The binder covers one face of a bacterial polymerase nucleotidyl transferase domain-containing protein: a helix bearing arginines and aromatic rings, the loop and short strand that follow it, and a neighboring acidic loop.

Target sequence: MKLSREEEIWLRAYCDELKKQLPGQIDRLSVFGSKARGKTHLESDLDILVIINSENASQKREARRIGYFLAADGKVIPSIIAYSRQEWDRRKSSGSSFRRAVERDEVRIL

Starting minibinder: SVEEVFERLLEIARNRPDADAVDEAIDILADISDTAISRLFIAALTSEDDNSDSVIQLILKALRYLRRNR

Computed backbone of the complex, before any changes:
């Protein structure tokens, strides 16, 4: 995994804020995609997976909002995908190519 | 109004290829105040529209361009 200084700062802040605002509700926080594989590209998005324990759509939105708010100065452009545990598990059962690609390369932060 | 700009960005996010959408967002944000941009960002963060995350990303990409060229 290779992140810029700004991306490392954002990721630490995101992890801390998720724990503060959604305690016990975050099942997984991972970086995936090109930055997880160690490829450096100045204009690549920072791909983030969040898996939450709740089926509540507002909790998925809140997890994304926390991350986007922390990026308001435009120094980092995160791309945050949030799933419930059930939605993520269903992708394993269905043989999702997206899930397989993520699991191959992801770097777990939580 | 901030609401009118937000609705325009939603339409752009829904209907444009990503590169064209970013170019249009740059033009829009270049013409409004920093206070209006902040209010627009908050509007996008509080919206329940399915495309609101796409608008947030357009705003961030446009701001990165505008900040680089200031």
């Amino acid at each position: 995994m290779k992140l810029s200084r700004e991306e490392e700062i954002w990721l630490r802040a995101y992890c801390d804020e998720l724990k503060k605002q959604l305690p016990g509700q975050i099942d997984r926080l991972s970086v995936f995609g090109s930055k997880a594989r160690g490829k450096t590209h100045l204009e690549s998005d920072l791909d983030i997976l969040v898996i939450i324990n709740s089926e509540n759509a507002s909790q998925k939105r809140e997890a994304r909002r926390i991350g986007y708010f922390l990026a308001a100065d435009g120094k980092v452009i995160p791309s945050i995908i949030a799933y419930s545990r059930q939605e993520w598990d269903r992708r394993k059962s269905s043989g999702s190519s997206f899930r397989r690609a993520v699991e191959r390369d992801e770097v777990r932060i939580l | 109004s901030v609401e009118e700009v937000f609705e325009r960005l939603l339409e752009i996010a829904r209907n444009r290829p990503d590169a064209d959408a970013v170019d249009e967002a740059i033009d829009i944000l270049a013409d409004i105040s920093d206070t209006a941009i902040s209010r627009l960002f908050i509007a996008a963060l509080t919206s329940e529209d399915d495309n609101s995350d796409s608008v947030i990303q357009l705003i961030l990409k446009a701001l990165r361009y505008l900040r680089r060229n200031r």

The binder's third and fourth helices make the contact. Its L45 rests against target R65, Y68 and F69, while its D53 pairs with target R64. Nothing here is measured in a lab: the structures are computed, and so is the effect of every swap.

## Candidate 1: I42S

I42S is predicted to leave binding about the same. Position 42 is in the third helix, but neither isoleucine nor serine keeps a contact with the target. The starting sequence remains the working design.

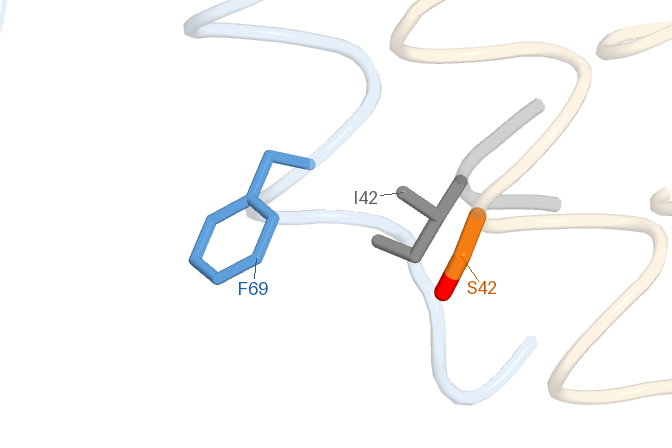
I42S near target F69, with the old side chain in gray, the new one in orange and the target in blue. The close-ups each come from a single predicted structure, whose polar contacts are dashed; only those that persist from model to model count as bonds in the text.

## Candidate 2: F41Y/E48Q

Together, F41Y/E48Q are predicted to strengthen binding. In the third helix, F41 leans only on target A72; tyrosine keeps that contact, packs against target Y68 and hydrogen-bonds to its backbone, presumably through the added hydroxyl. In the following loop, Q48 hydrogen-bonds to target R61, which the glutamate only grazes. Either swap could be responsible, and both enter the working design.

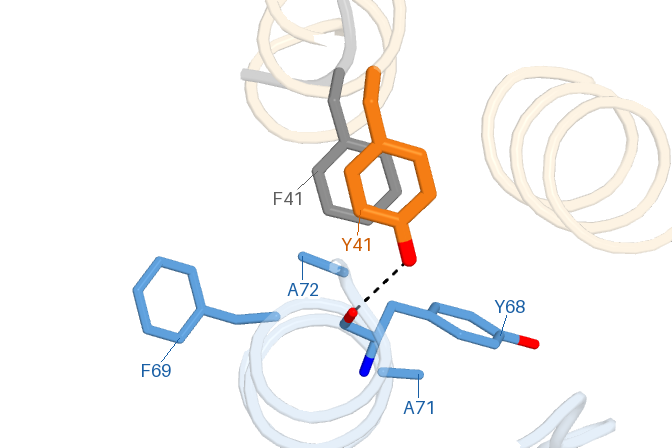
F41Y with target Y68, F69, A71 and A72.

## Candidate 3: L60K

L60K is predicted to weaken binding sharply. From the fourth helix, L60 nestles against target A71 and I77, and with lysine the binder has no reliable placement. Burying a charge against these nonpolar side chains is probably too costly. Leucine stays.

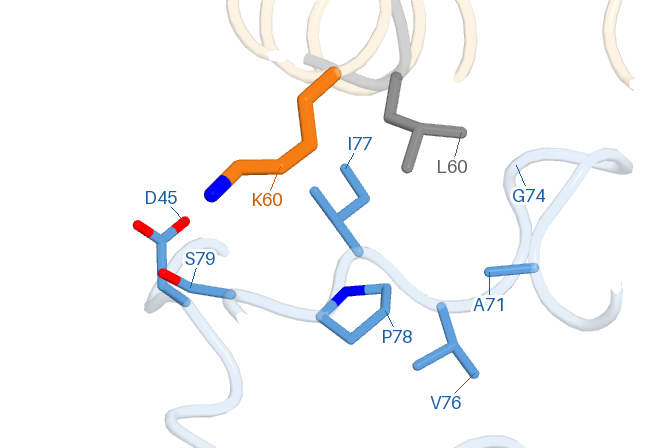
L60K beside target A71, I77 and the surrounding residues.

## Candidate 4: Q57R

With Q57R, predicted binding strengthens. The fourth-helix glutamine touches target S79 and hydrogen-bonds to the backbone of P78. Arginine is modelled here without that bond, but lies against both Y68 and S79 of the target. Its longer reach may cover more of this surface, and the working design takes it up.

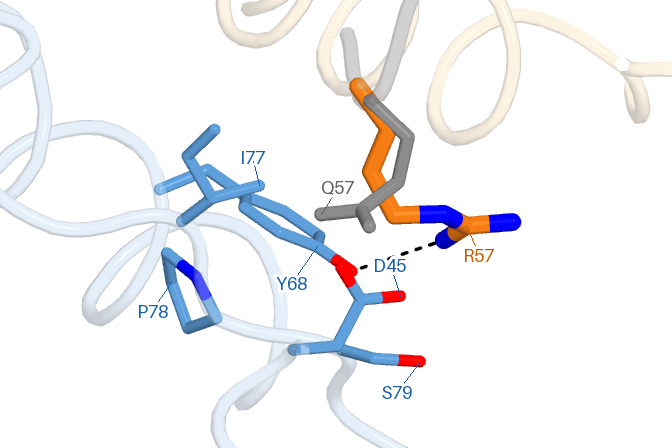
Q57R among target D45, Y68, I77, P78 and S79.

## Candidate 5: S47Q

S47Q is predicted to weaken binding and is dropped. Either loop residue makes a backbone hydrogen bond with target R65, but the neighbors rearrange. The binder's Q48 trades its hydrogen bond to target R61 for a backbone one, and its S52 lets go of R65. Meanwhile, binder D49 gains a backbone bond with R65 and D50 a salt bridge with R61. The small serine may support a better loop shape, though these exchanges do not clearly explain the loss.

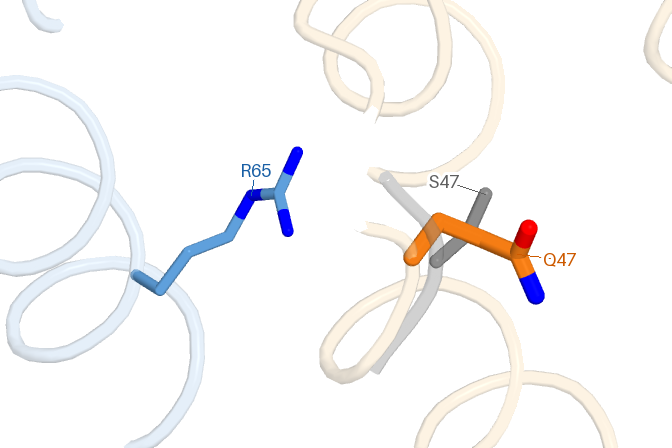
S47Q next to target R65.

## Candidate 6: R39E

R39E makes no real difference to predicted binding. Neither residue at this third-helix position engages the target, which probably explains why reversing the charge matters so little. The working design keeps arginine.

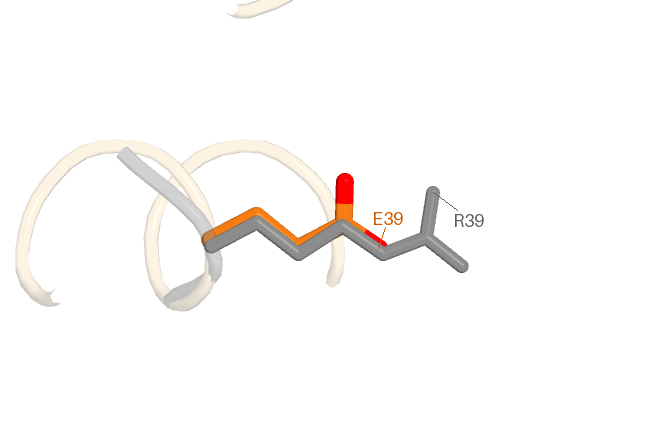
R39E, with no target residue near enough to show.

## Candidate 7: T46K/Q48E/S52A

The combination T46K/Q48E/S52A is predicted to strengthen binding. The restored E48 packs against target R61 and replaces a hydrogen bond with a salt bridge. K46, in the third helix, only brushes target R65, as threonine does. A52, in the fourth, gives up serine's hydrogen bond to R65, while binder A44 gains a backbone bond to that arginine. The charge pair is a plausible contributor, but no swap is tested alone. All three carry forward.

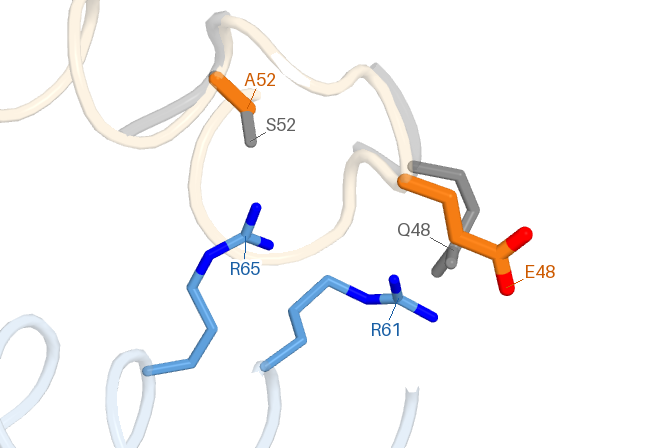
Q48E and S52A with target R61 and R65.

## Candidate 8: L45F/I56V/R57Q

Predicted binding weakens greatly with L45F/I56V/R57Q, and no dependable complex emerges. In the working design, all three positions press on target Y68, and R57 now also pairs with target D45 and bonds to the P78 backbone. Phenylalanine may crowd the site, valine may fall short of it, and glutamine cannot form the salt bridge. Their shares of the damage are unknown, and none is kept.

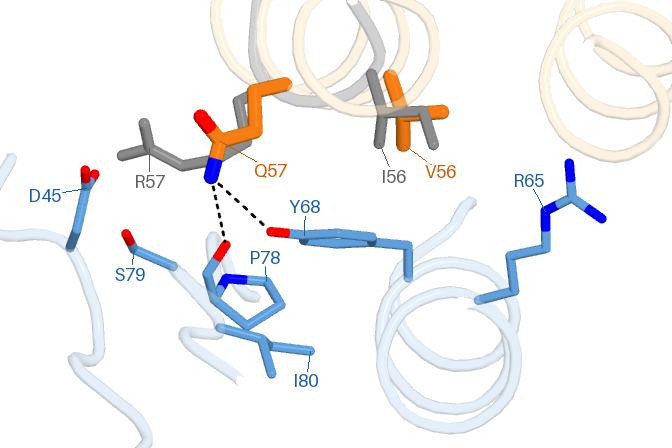
R57Q and I56V near target D45, R65, Y68 and S79.

## Candidate 9: R16K/A43L/L63K

R16K/A43L/L63K is predicted to strengthen binding and becomes the working design. Loop position 16 and third-helix position 43 make no lasting target contact before or after. In the fourth helix, K63 hydrogen-bonds to the backbone of target A72, which leucine's side chain cannot do. Binder R67 also gains a bond to the target's G74 backbone, and binder I56 packs against target R65. Basic side chains may suit the carbonyls where the target helix ends, although K63's effect is not isolated.

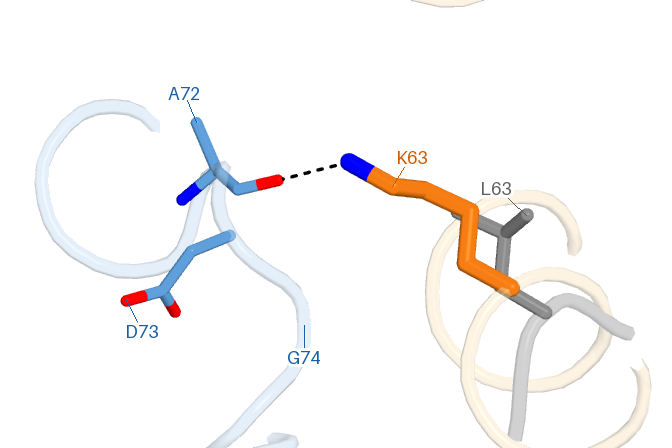
L63K beside target A72, D73 and G74.

## Candidate 10: D23S/E24L/D31A

Binding is predicted to hold steady with D23S/E24L/D31A. These swaps remove three negative charges from the second helix, where neither old nor new residues engage the target. The working design is unchanged.

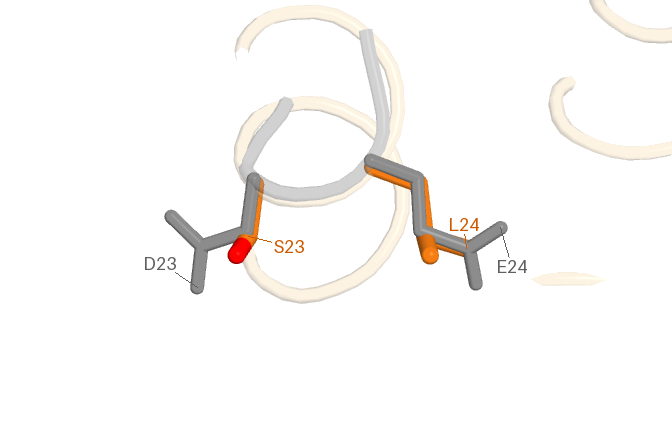
D23S and E24L, too far from the target for any of it to appear.

## Candidate 11: I37V/Y41H/R67A

I37V/Y41H/R67A is predicted to weaken binding severely. H41 still touches target A72 but loses tyrosine's packing and hydrogen bond with target Y68. A67 cannot replace the fourth-helix arginine's bonds to the backbone of target D73 and G74. Position 37, in the third helix, has no steady contact either way, so the other two are the likelier causes. All three are discarded.

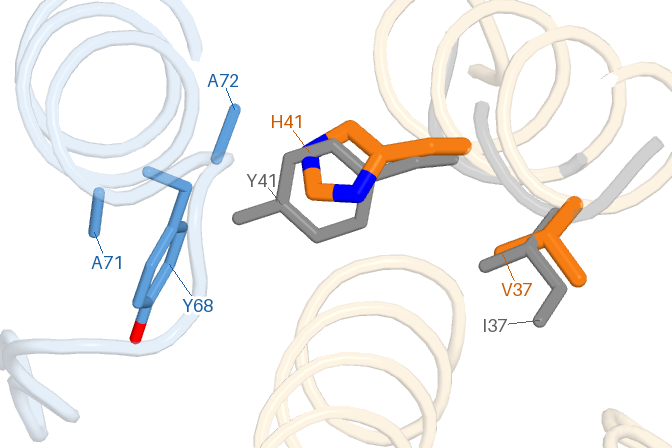
Y41H and I37V with target Y68, A71 and A72.

## Candidate 12: N15T/R70Q

For N15T/R70Q, predicted binding is essentially unchanged. One swap is in the first helix and the other at the binder's C-terminus, and neither position holds on to the target before or after. Neither is adopted.

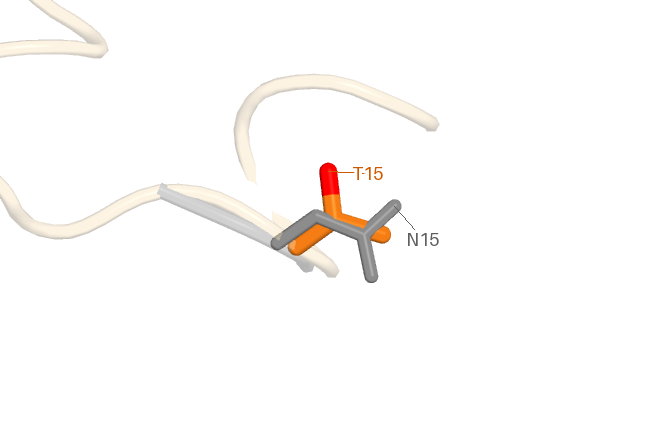
N15T, with no target residue in range.

## Candidate 13: L45M/E48N/R68L

L45M/E48N/R68L is predicted to weaken binding. Methionine preserves leucine's contacts with target R65, Y68 and F69, and N48 still packs against target R61, adding a hydrogen bond. Leucine in the fourth helix, however, removes binder R68's salt bridge to target E43. Binder R64 loses its own bridge to E43, and binder A44 its backbone bond to target R65. The lost charge pairs are a reasonable suspect, and the working design stands.

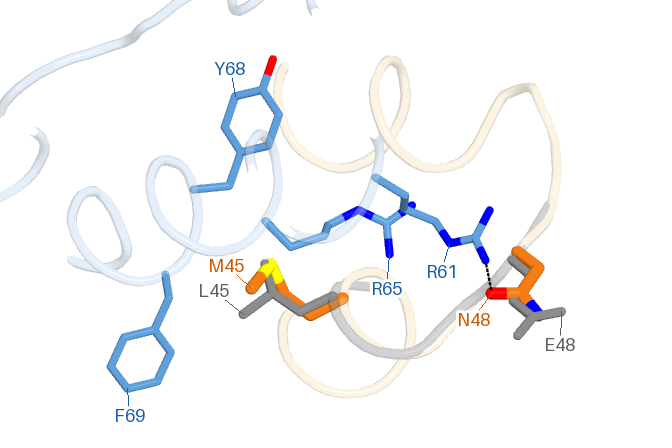
L45M and E48N with target R61, R65, Y68 and F69.

## Candidate 14: E24L/Y41N/D50P

With E24L/Y41N/D50P, binding is predicted to weaken dramatically. N41 loses tyrosine's hold on target Y68 and scarcely reaches A72. Binder E48 and I56 also stop packing against target R61 and R65, respectively. Positions 24 and 50 make no steady contacts, and E24L has already appeared in a neutral candidate. The missing ring may be to blame, though proline could also distort the loop. The swaps are set aside.

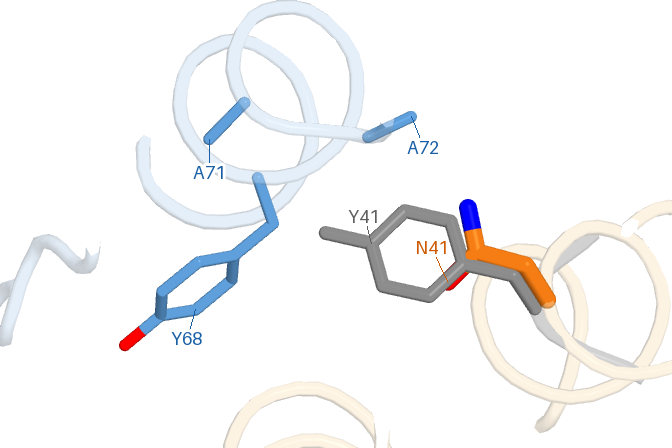
Y41N facing target Y68, A71 and A72.

## Candidate 15: D53K/R68E

D53K/R68E is predicted to weaken binding heavily, leaving the binder's position uncertain. In the working design, D53 packs against target R64 and Y68 and forms salt bridges with target R64 and R65, while binder R68 pairs with target E43. Both fourth-helix swaps would put like charges face to face, so repulsion at either site could explain the result. Neither is retained.

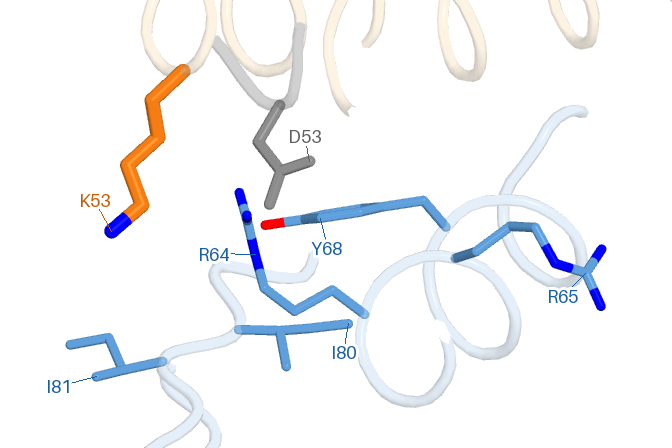
D53K near target R64, R65 and Y68.

## Candidate 16: L45Y/R67K

A large weakening of binding is predicted for L45Y/R67K. Y45 keeps the backbone bond to target R65 and packs against R65 and F69, but loses target Y68. Binder Y41 also stops packing on Y68, and binder I56 on R65, suggesting that the bulky ring disturbs its neighbors. K67 preserves the charge but not arginine's bonds to the target's D73 and G74 backbone. Either swap could matter, and both are left behind.

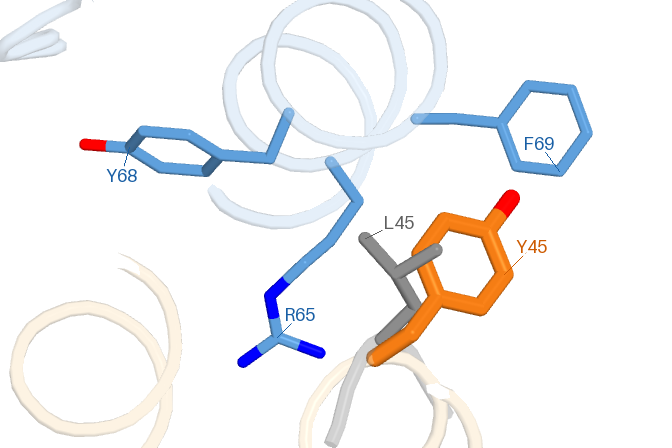
L45Y against target R65, Y68 and F69.

## What this target wants

Candidate 9 is the best design overall, with a confidently modelled interface and much stronger predicted binding than the start. It carries R16K/F41Y/A43L/T46K/S52A/Q57R/L63K, with position 48 back at its original glutamate.

Final sequence: SVEEVFERLLEIARNKPDADAVDEAIDILADISDTAISRLYILALKSEDDNADSVIRLILKAKRYLRRNR

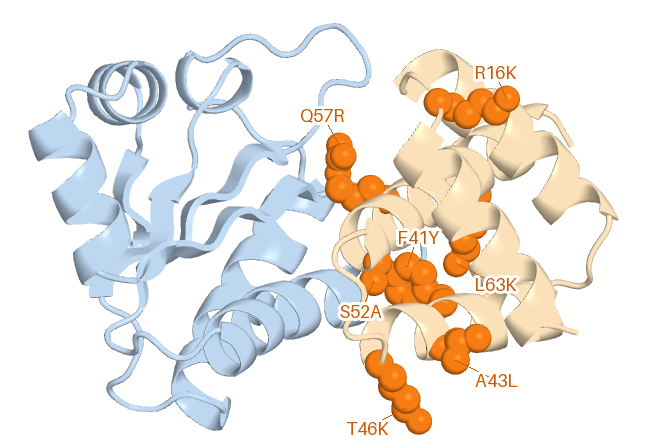
The final complex, with the target in pale blue, the binder in pale orange and side chains that differ from the start as orange spheres.

The predictions favor a snug cluster around target Y68, built from binder Y41, L45, I56 and R57, with nonpolar L60 covering target A71 and I77. Around it they favor matched charges: binder D53 and E48 facing the target helix's arginines, binder R57 and K61 facing target D45, and binder R64 and R68 facing target E43. Binder K63 and R67 supply long hydrogen-bond donors for the target backbone from A72 to G74, while binder A44, L45 and S47 hold target R65 through backbone bonds.

In the binder, the predictions argue most directly against lysine at 60 and glutamine at 47. Evidence from combined swaps also cautions against aromatic rings at 45, smaller residues at 41, replacing R67, and reversing or removing the charges that pair with the target. The swaps tried only at positions without target contacts leave predicted binding much as it is.